Mutating a nanobody against a phage ABA sandwich domain-containing protein

The target, a phage ABA sandwich domain-containing protein from Enterobacterales, is modelled with this sequence: MKLKTSELTGLALDYAVAIAQRWEIVIITEYSPSTDWEQCGQLIEKYIDDLTHMAFRGDHWVANCRAVLVDDFSIFKTQTGDTPQIAICRAVVAAQSGDEVDIPDELLEGV

The starting binder is a 124-residue nanobody: QVQLQESGGGLVQAGGSLRLSCAASGRTLSNYIVGWFRQAPGKEREFVAAINSSGTTTYDADSVKGRFAISRDNAKNTVYLQMNSLKPEDTAVYYCAAKDSEGDYLLESKIDYWGQGTQVTVSS

Predicted structure:
Amino acid sequence: MKLKTSELTGLALDYAVAIAQRWEIVIITEYSPSTDWEQCGQLIEKYIDDLTHMAFRGDHWVANCRAVLVDDFSIFKTQTGDTPQIAICRAVVAAQSGDEVDIPDELLEGV
Amino acid sequence: QVQLQESGGGLVQAGGSLRLSCAASGRTLSNYIVGWFRQAPGKEREFVAAINSSGTTTYDADSVKGRFAISRDNAKNTVYLQMNSLKPEDTAVYYCAAKDSEGDYLLESKIDYWGQGTQVTVSS
């Protein structure tokens, strides 16, 4: 099923992050960067240009990731989330896979 | 329909080696991701290792990385787990599991076929 990157959470988001990194197998119980700071922290070092905590008008986080260049242009993908891990993971997916992604239906129980 | 049968378990001294086999019948495993899980007494079943359908990519749990190696022989319709440098903590029932390769993921609750399990006991 095609889903909007800005709406991904849980197992669907974790799966999407692995696919964005071009993993050939995703071991779902072993990869949860949307909730695990150690795994999420590795994404920060590799992908994230900035992370901001927006405390007004709904407490949330904003993450920016530079998309892979085509020709001479660099673009940034901005995503939000209720936690910093969600915002970071969405930003990585948006930059590497785009604003829509294919998620296996079996992983959508919480979407 | 696939039937999976594990073999090669047994008793071994710490530091020793065992090779587990998972033979399939009914269907070829060539379109399946195959994994090994284990369950020690009183503990939840945990992931050990997995291999993609073509055998080109493997993933090992951190607790066994560098000690265990998963492989497959699609011509023999069999998957192997080579276990080296065994520790008493590796004592468990080991299960072979197969998941169709759609989506390139493995999740314990979405496994298509489970083996019956084989006991591995590592004595100190």

The site centres on target residues W23 to Y31, where a loop runs into a helix. This stretch has a hydrophobic middle (I25, V26, I27, I28) flanked by the acidic E24 and E30. Nearby on the target are L11, Y15, P104, L107 and the glutamates E106 and E109.

Every structure and binding outcome here comes from computation, and nothing has been measured. Numbering is sequential along each chain and follows no antibody scheme. Each design mutates the best one so far, which I call the template. The first template is the starting nanobody, which cannot be placed on the target with confidence.

With L106R in CDR3, the binder is predicted to hold the target less firmly. The mutation trades a hydrophobic side chain for a long, positively charged one. Neither version has a reliable pose, so there are no contacts to explain the drop, but adding positive charge is evidently not enough, even against a site with several glutamates. The template keeps its leucine.

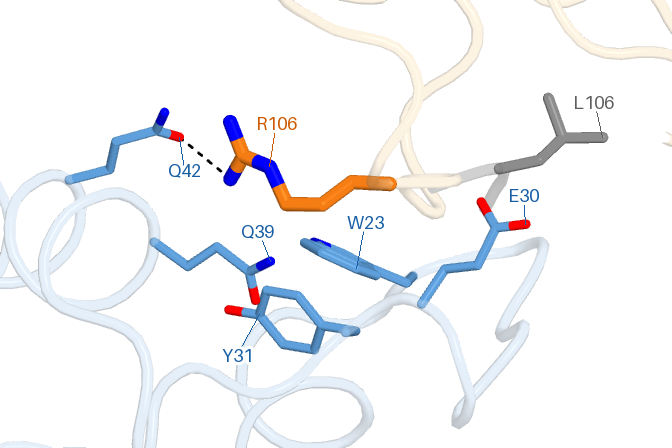
L106R, with the old binder laid onto the new pose, showing the old side chain in gray, the new one in orange, and target W23, E30, Y31, Q39 and Q42 in blue. Here and below, any dashes link polar atoms that lie close in one sampled model; the discussion ignores those that don't recur across predictions.

Honestly, the Y59L mutant looks like a step backward in the prediction. This CDR2 position stays hydrophobic but loses its aromatic ring and hydroxyl. The binder's placement is uncertain both before and after, so a preference for a broad, flat side chain is only a guess. Y59 stays.

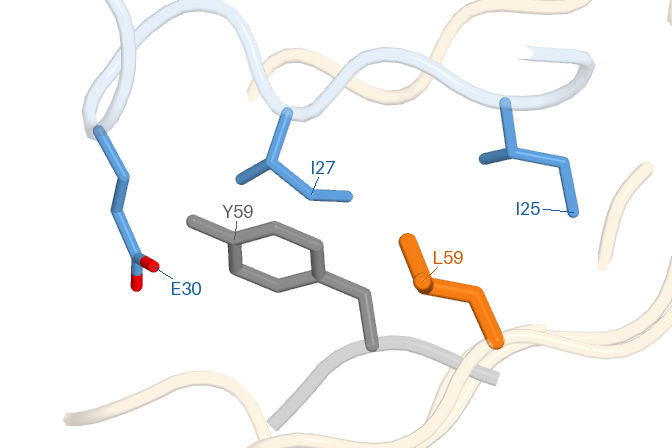
Y59L beside target I25, I27 and E30.

After D104G in CDR3, the predicted affinity for the target is higher. The binder now has a well-defined pose, in which its G104 makes a backbone-to-backbone hydrogen bond with target V26. Glycine allows backbone shapes that other residues find costly, which may let the loop lie against the target's main chain. Removing a negative charge near an acidic surface could help too. This design becomes the template.

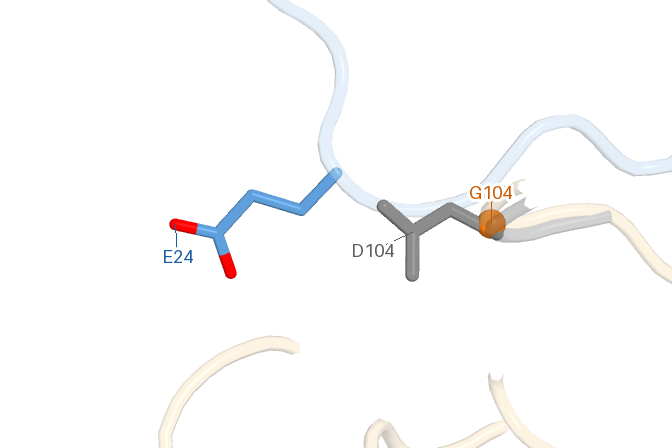
D104G shown with target E24.

In the event of Y105S, predicted affinity for the target drops sharply. In the template, this CDR3 tyrosine rests against target Y15, I28, P104 and L107 and hydrogen bonds to target E106. Serine has a hydroxyl but no ring to cover that largely nonpolar patch, which is the likely reason the mutant has no dependable pose. The mutation is dropped.

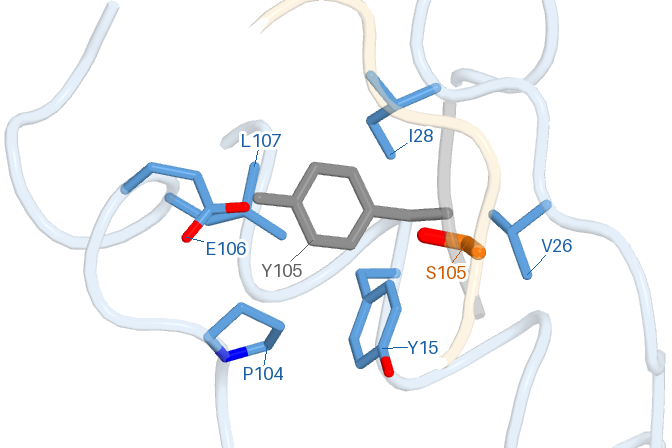
Y105S among target Y15, V26, I28, P104, E106 and L107.

The computed verdict on L107E is greatly reduced binding. The binder's L107, also in CDR3, lies against target I28, and with glutamate there the complex is no longer predicted with confidence. A carboxylate pays a price for leaving water, and an isoleucine offers it nothing in return, so I read this as a chemical mismatch. The template is unchanged.

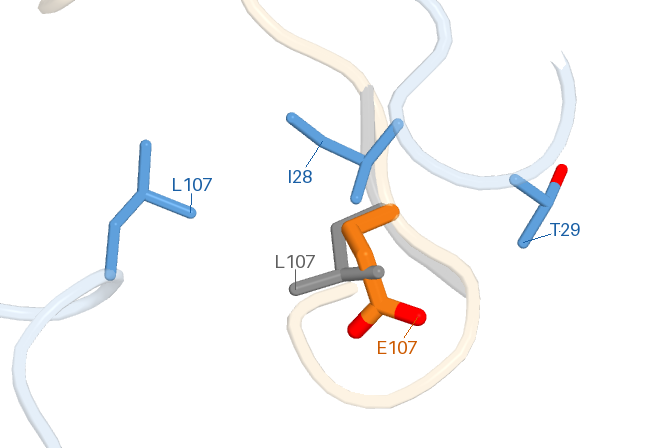
Binder mutation L107E next to target I28, T29 and L107.

The L106I variant shows essentially unchanged binding to the target in the model. Like leucine, isoleucine hydrogen bonds through its backbone to the backbone of target V26 and I28, much as paired beta strands do, and its side chain touches target I27. Binder Y105 picks up a contact with target V26, to no clear benefit. The template keeps L106.

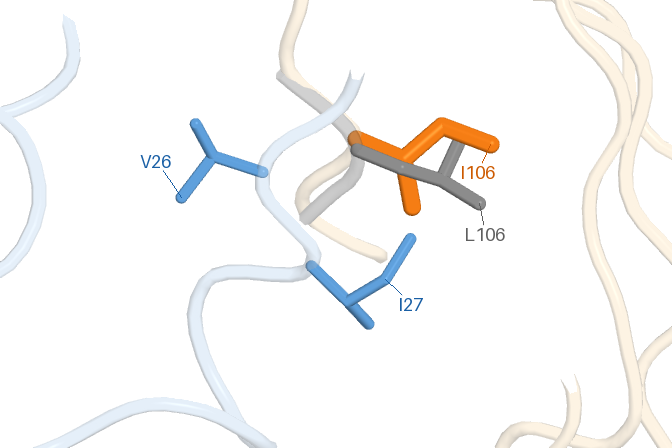
L106I alongside target V26 and I27.

With L29I and T57S together, the binder is expected to hold the target less firmly. Binder L29 in CDR1 has no consistent contact with the target, whereas T57 in CDR2 both hydrogen bonds to target E24 and presses against it. The double mutant has no trustworthy pose. Losing threonine's methyl group may loosen the fit around E24, but L29I could also disturb the nanobody's own loop. Neither is kept.

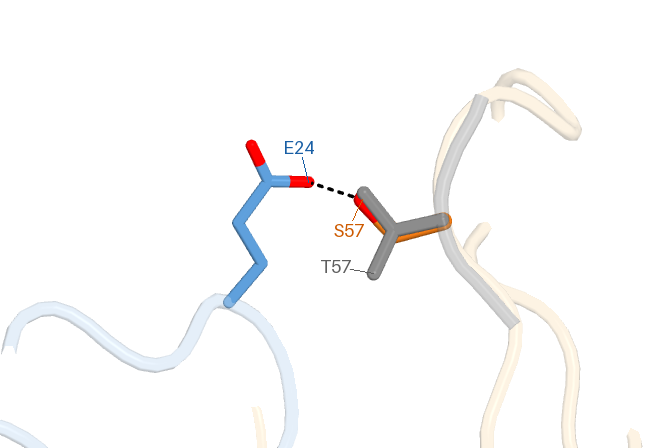
T57S near target E24.

Honestly, the N52S plus G103F mutant looks like an improvement in predicted binding. In CDR2, S52 keeps the hydrogen bond that asparagine makes to target E24, and its packing shifts from target I25 to E24. In CDR3, F103 keeps the backbone hydrogen bond to target Y15 and adds contact with target P104. Elsewhere, binder S54 and T56 gain hydrogen bonds to E24, and binder K99 forms a salt bridge with target E106. The smaller serine may let CDR2 close around the glutamate, though the credit cannot be split between the mutations. Both enter the template.

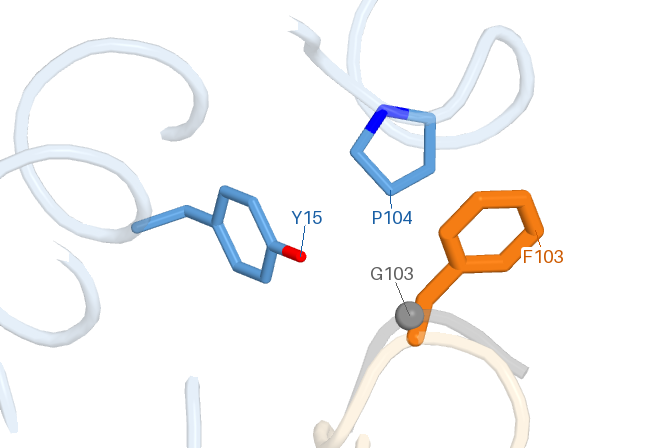
G103F with target Y15 and P104.

After S54R and F103V, the modelled affinity is much lower, and the pose becomes uncertain. In the template, S54 hydrogen bonds to target E24, while F103 contacts target Y15 and P104. Arginine sounds like a natural partner for glutamate, but it may be too long for this compact cluster of hydroxyls. Valine, which branches next to the backbone, might instead distort CDR3. Either could be responsible, and both are discarded.

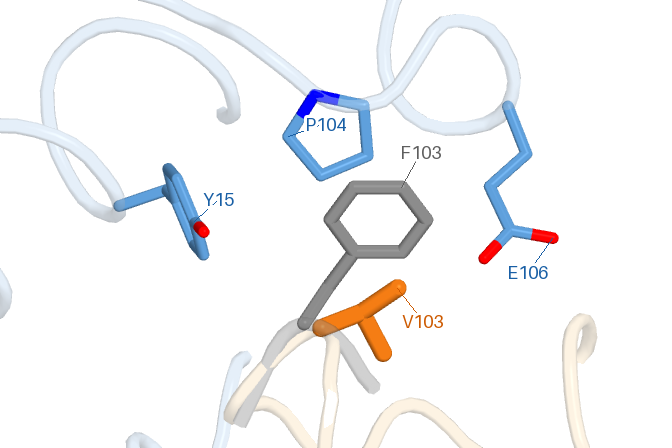
F103V with target Y15, P104 and E106.

In the event of A50V plus S52G, affinity for the target is expected to fall a long way. Binder A50 only grazes target I25 and I27, and S52 hydrogen bonds to target E24. With both changed, no convincing pose remains. Valine may need more room than there is, while glycine removes a hydroxyl and makes CDR2 floppier, but this design cannot separate those effects. A50 and S52 stay.

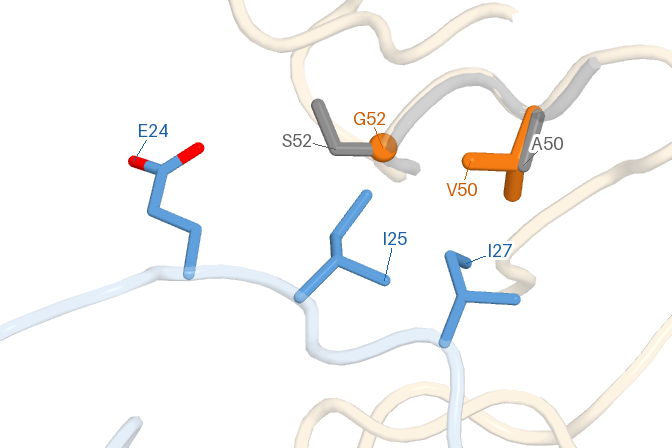
S52G and A50V facing target E24, I25 and I27.

The verdict on Y59W is greatly improved binding, as predicted. Tyrosine here touches target I27 and E30, and tryptophan keeps those contacts while reaching target W23, V26 and Y31. Binder S52 and T57 also come to rest on target I25. The larger ring system seems to cover hydrophobic and aromatic surface that tyrosine cannot reach, seating CDR2 more snugly. W59 goes into the template.

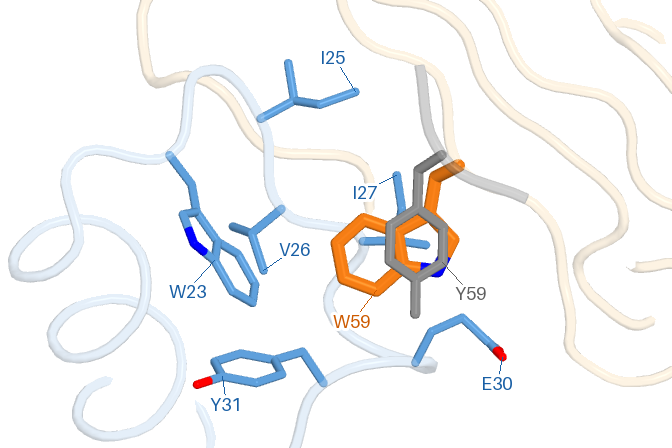
Y59W among target W23, I25, V26, I27, E30 and Y31.

The L106W variant shows much weaker predicted binding to the target. Tryptophan retains leucine's backbone hydrogen bonds to target V26 and I28 and its contact with I27. The losses appear elsewhere: binder S52 leaves target I25, and the salt bridge from binder K99 to target E106 disappears. Extra bulk in the middle of the interface probably shifts the loops on either side. The template keeps leucine.

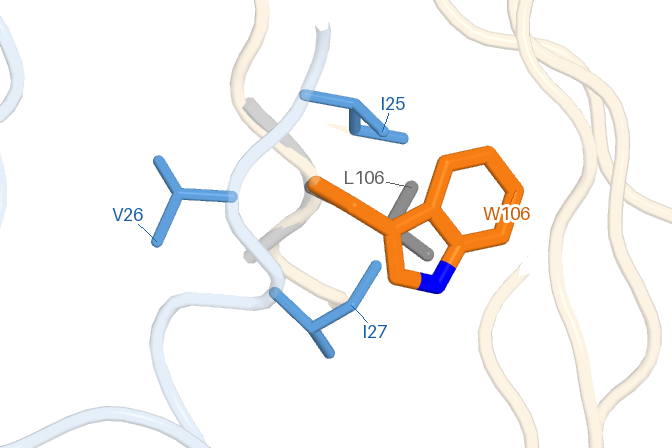
L106W beside target I25, V26 and I27.

With F103D, the modelled binder holds the target less firmly. Aspartate preserves the backbone hydrogen bond to target Y15 and still touches target P104, but it places a negative charge close to target E106. That repulsion, along with the loss of a ring against the proline, is a plausible cause. This design is set aside.

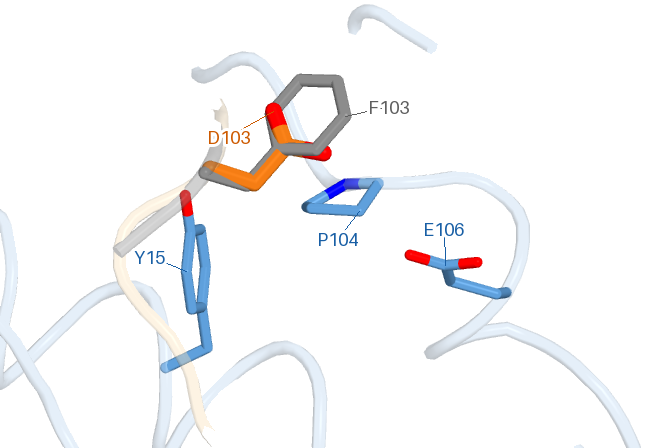
F103D near target Y15, P104 and E106.

Honestly, the W59F mutant looks like a step backward for computed affinity. Phenylalanine touches only target I27 and E30, as tyrosine does, and gives up target W23, V26 and Y31. Being aromatic and hydrophobic is apparently not the whole story here, and the reach of the ring matters. W59 stays.

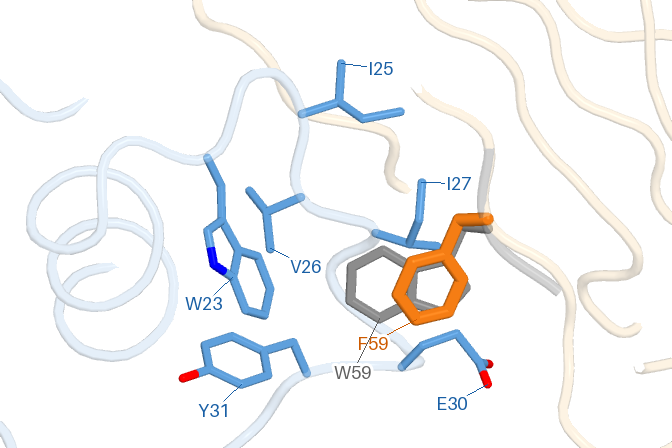
W59F among target W23, I25, V26, I27, E30 and Y31.

After F103D combined with Y105F, the predicted affinity is higher. Binder D103 again contacts target Y15 and P104 and sits near the like charge of target E106. F105 loses tyrosine's hydrogen bond to that glutamate, but still lies against target Y15, I28, E106 and L107 and adds P104. Because F103D alone does worse on the same template, the gain points to Y105F, at least in the presence of D103. Without its hydroxyl, the ring may be freer to settle into the nonpolar patch. Both mutations are carried forward.

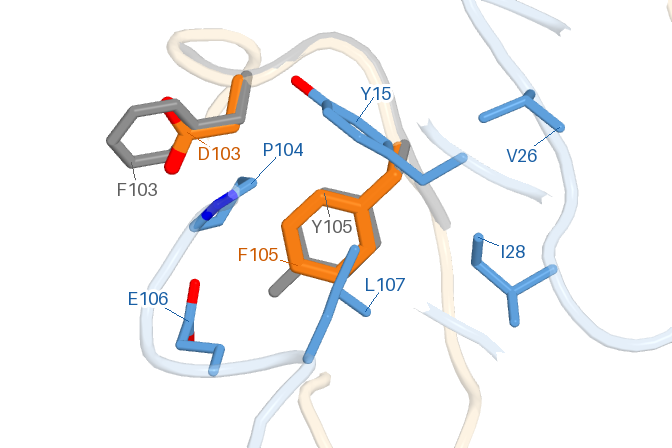
Y105F and F103D with target Y15, V26, I28, P104, E106 and L107.

In the event of T57S plus S109R, the prediction is that affinity will decrease. Binder S57 keeps threonine's hydrogen bond and contact with target E24 but no longer touches target I25. In CDR3, S109 has no lasting contact, and arginine there only brushes target L11 and E109, without forming a salt bridge. Both designs containing T57S do worse, which suggests the methyl group is useful, although neither tests it alone. The template stays as it is.

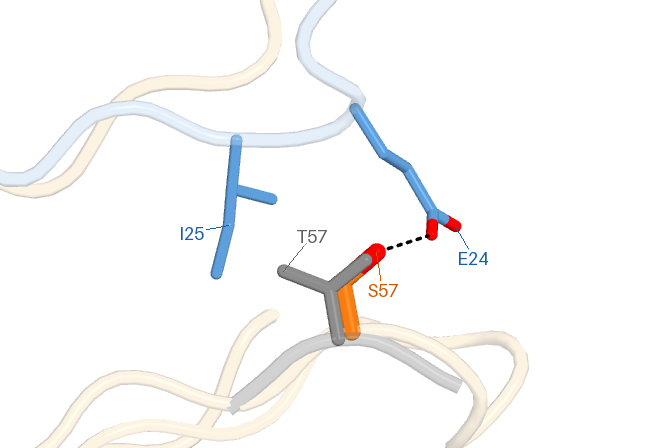
T57S beside target E24 and I25.

The predicted verdict on L106I, now made on the current template, is greatly reduced binding. The backbone hydrogen bonds to target V26 and I28 and the contact with I27 all survive, and only the contact between binder S52 and target I25 is lost. That hardly explains so large a drop. The same mutation is neutral on the earlier template, so perhaps the remodelled interface has less tolerance for isoleucine's shape. L106 is retained.

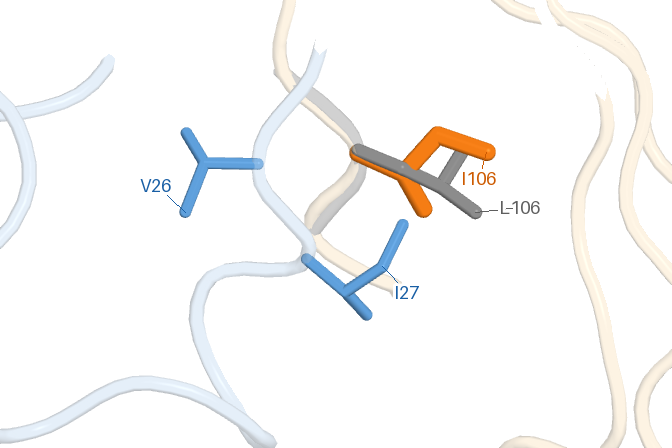
L106I next to target V26 and I27.

The S53P variant shows about the same computed binding to the target. Serine at this CDR2 position makes no persistent contact, and proline only skims target E24 and I25, while binder T57 loses its packing against E24. The loop seems to accept the more rigid residue without profiting from it, so the template keeps S53.

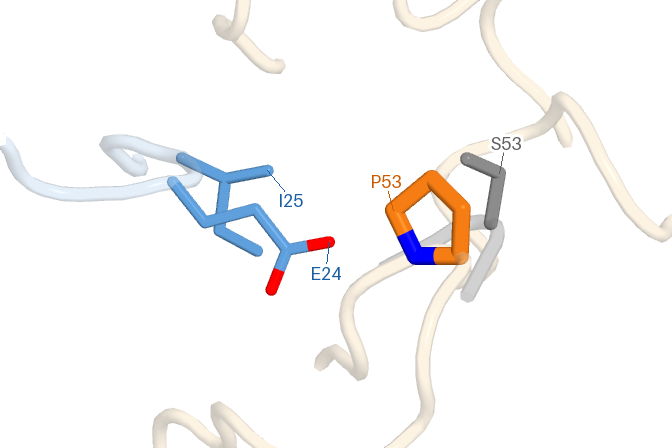
S53P near target E24 and I25.

The best design overall is the one from the F103D plus Y105F step. Relative to the start it carries N52S, Y59W, G103D, D104G and Y105F, and it is predicted to bind far better, with a confidently modelled interface.

Its sequence is: QVQLQESGGGLVQAGGSLRLSCAASGRTLSNYIVGWFRQAPGKEREFVAAISSSGTTTWDADSVKGRFAISRDNAKNTVYLQMNSLKPEDTAVYYCAAKDSEDGFLLESKIDYWGQGTQVTVSS

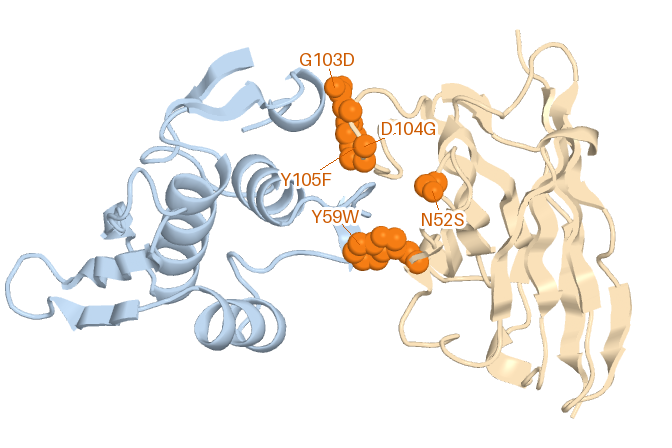
The whole final complex, with the target in pale blue, the binder in pale orange and the side chains that differ from the start as orange spheres.

So what does this target want? The predictions favor a CDR3 that lies along the target's main chain, with binder G104 hydrogen bonding to the backbone of target V26, and binder L106 to that of V26 and I28. Glycine beats aspartate at binder position 104. Leucine is the safest choice at 106, where arginine and tryptophan do worse and isoleucine is neutral or very costly depending on the template. Position 105 needs an aromatic ring against target Y15, I28, P104 and L107, with phenylalanine preferred alongside D103, and binder position 107 does far better as leucine than as glutamate.

In CDR2, the predictions favor tryptophan at 59, spread over the target surface around W23, V26, I27 and E30, and small hydroxyl-bearing residues at 52, 54, 56 and 57 around target E24. The evidence for that polar cluster comes from contacts and double mutants, so it is less sharp. Binder I33, F47 and A50 add packing around target I25 and I27, while binder K99 and K110 form salt bridges with target E106 and E109 respectively, though none of these is tested on its own.

The things to avoid, by these predictions, are a smaller side chain at binder position 59, loss of the ring at 105, extra bulk at 106 and charge against the target's hydrophobic middle. No design that adds arginine improves, despite the acidic site. Nor should binder D103 be copied as a virtue: it is part of the best design, but where the two are compared directly, phenylalanine is predicted to bind better.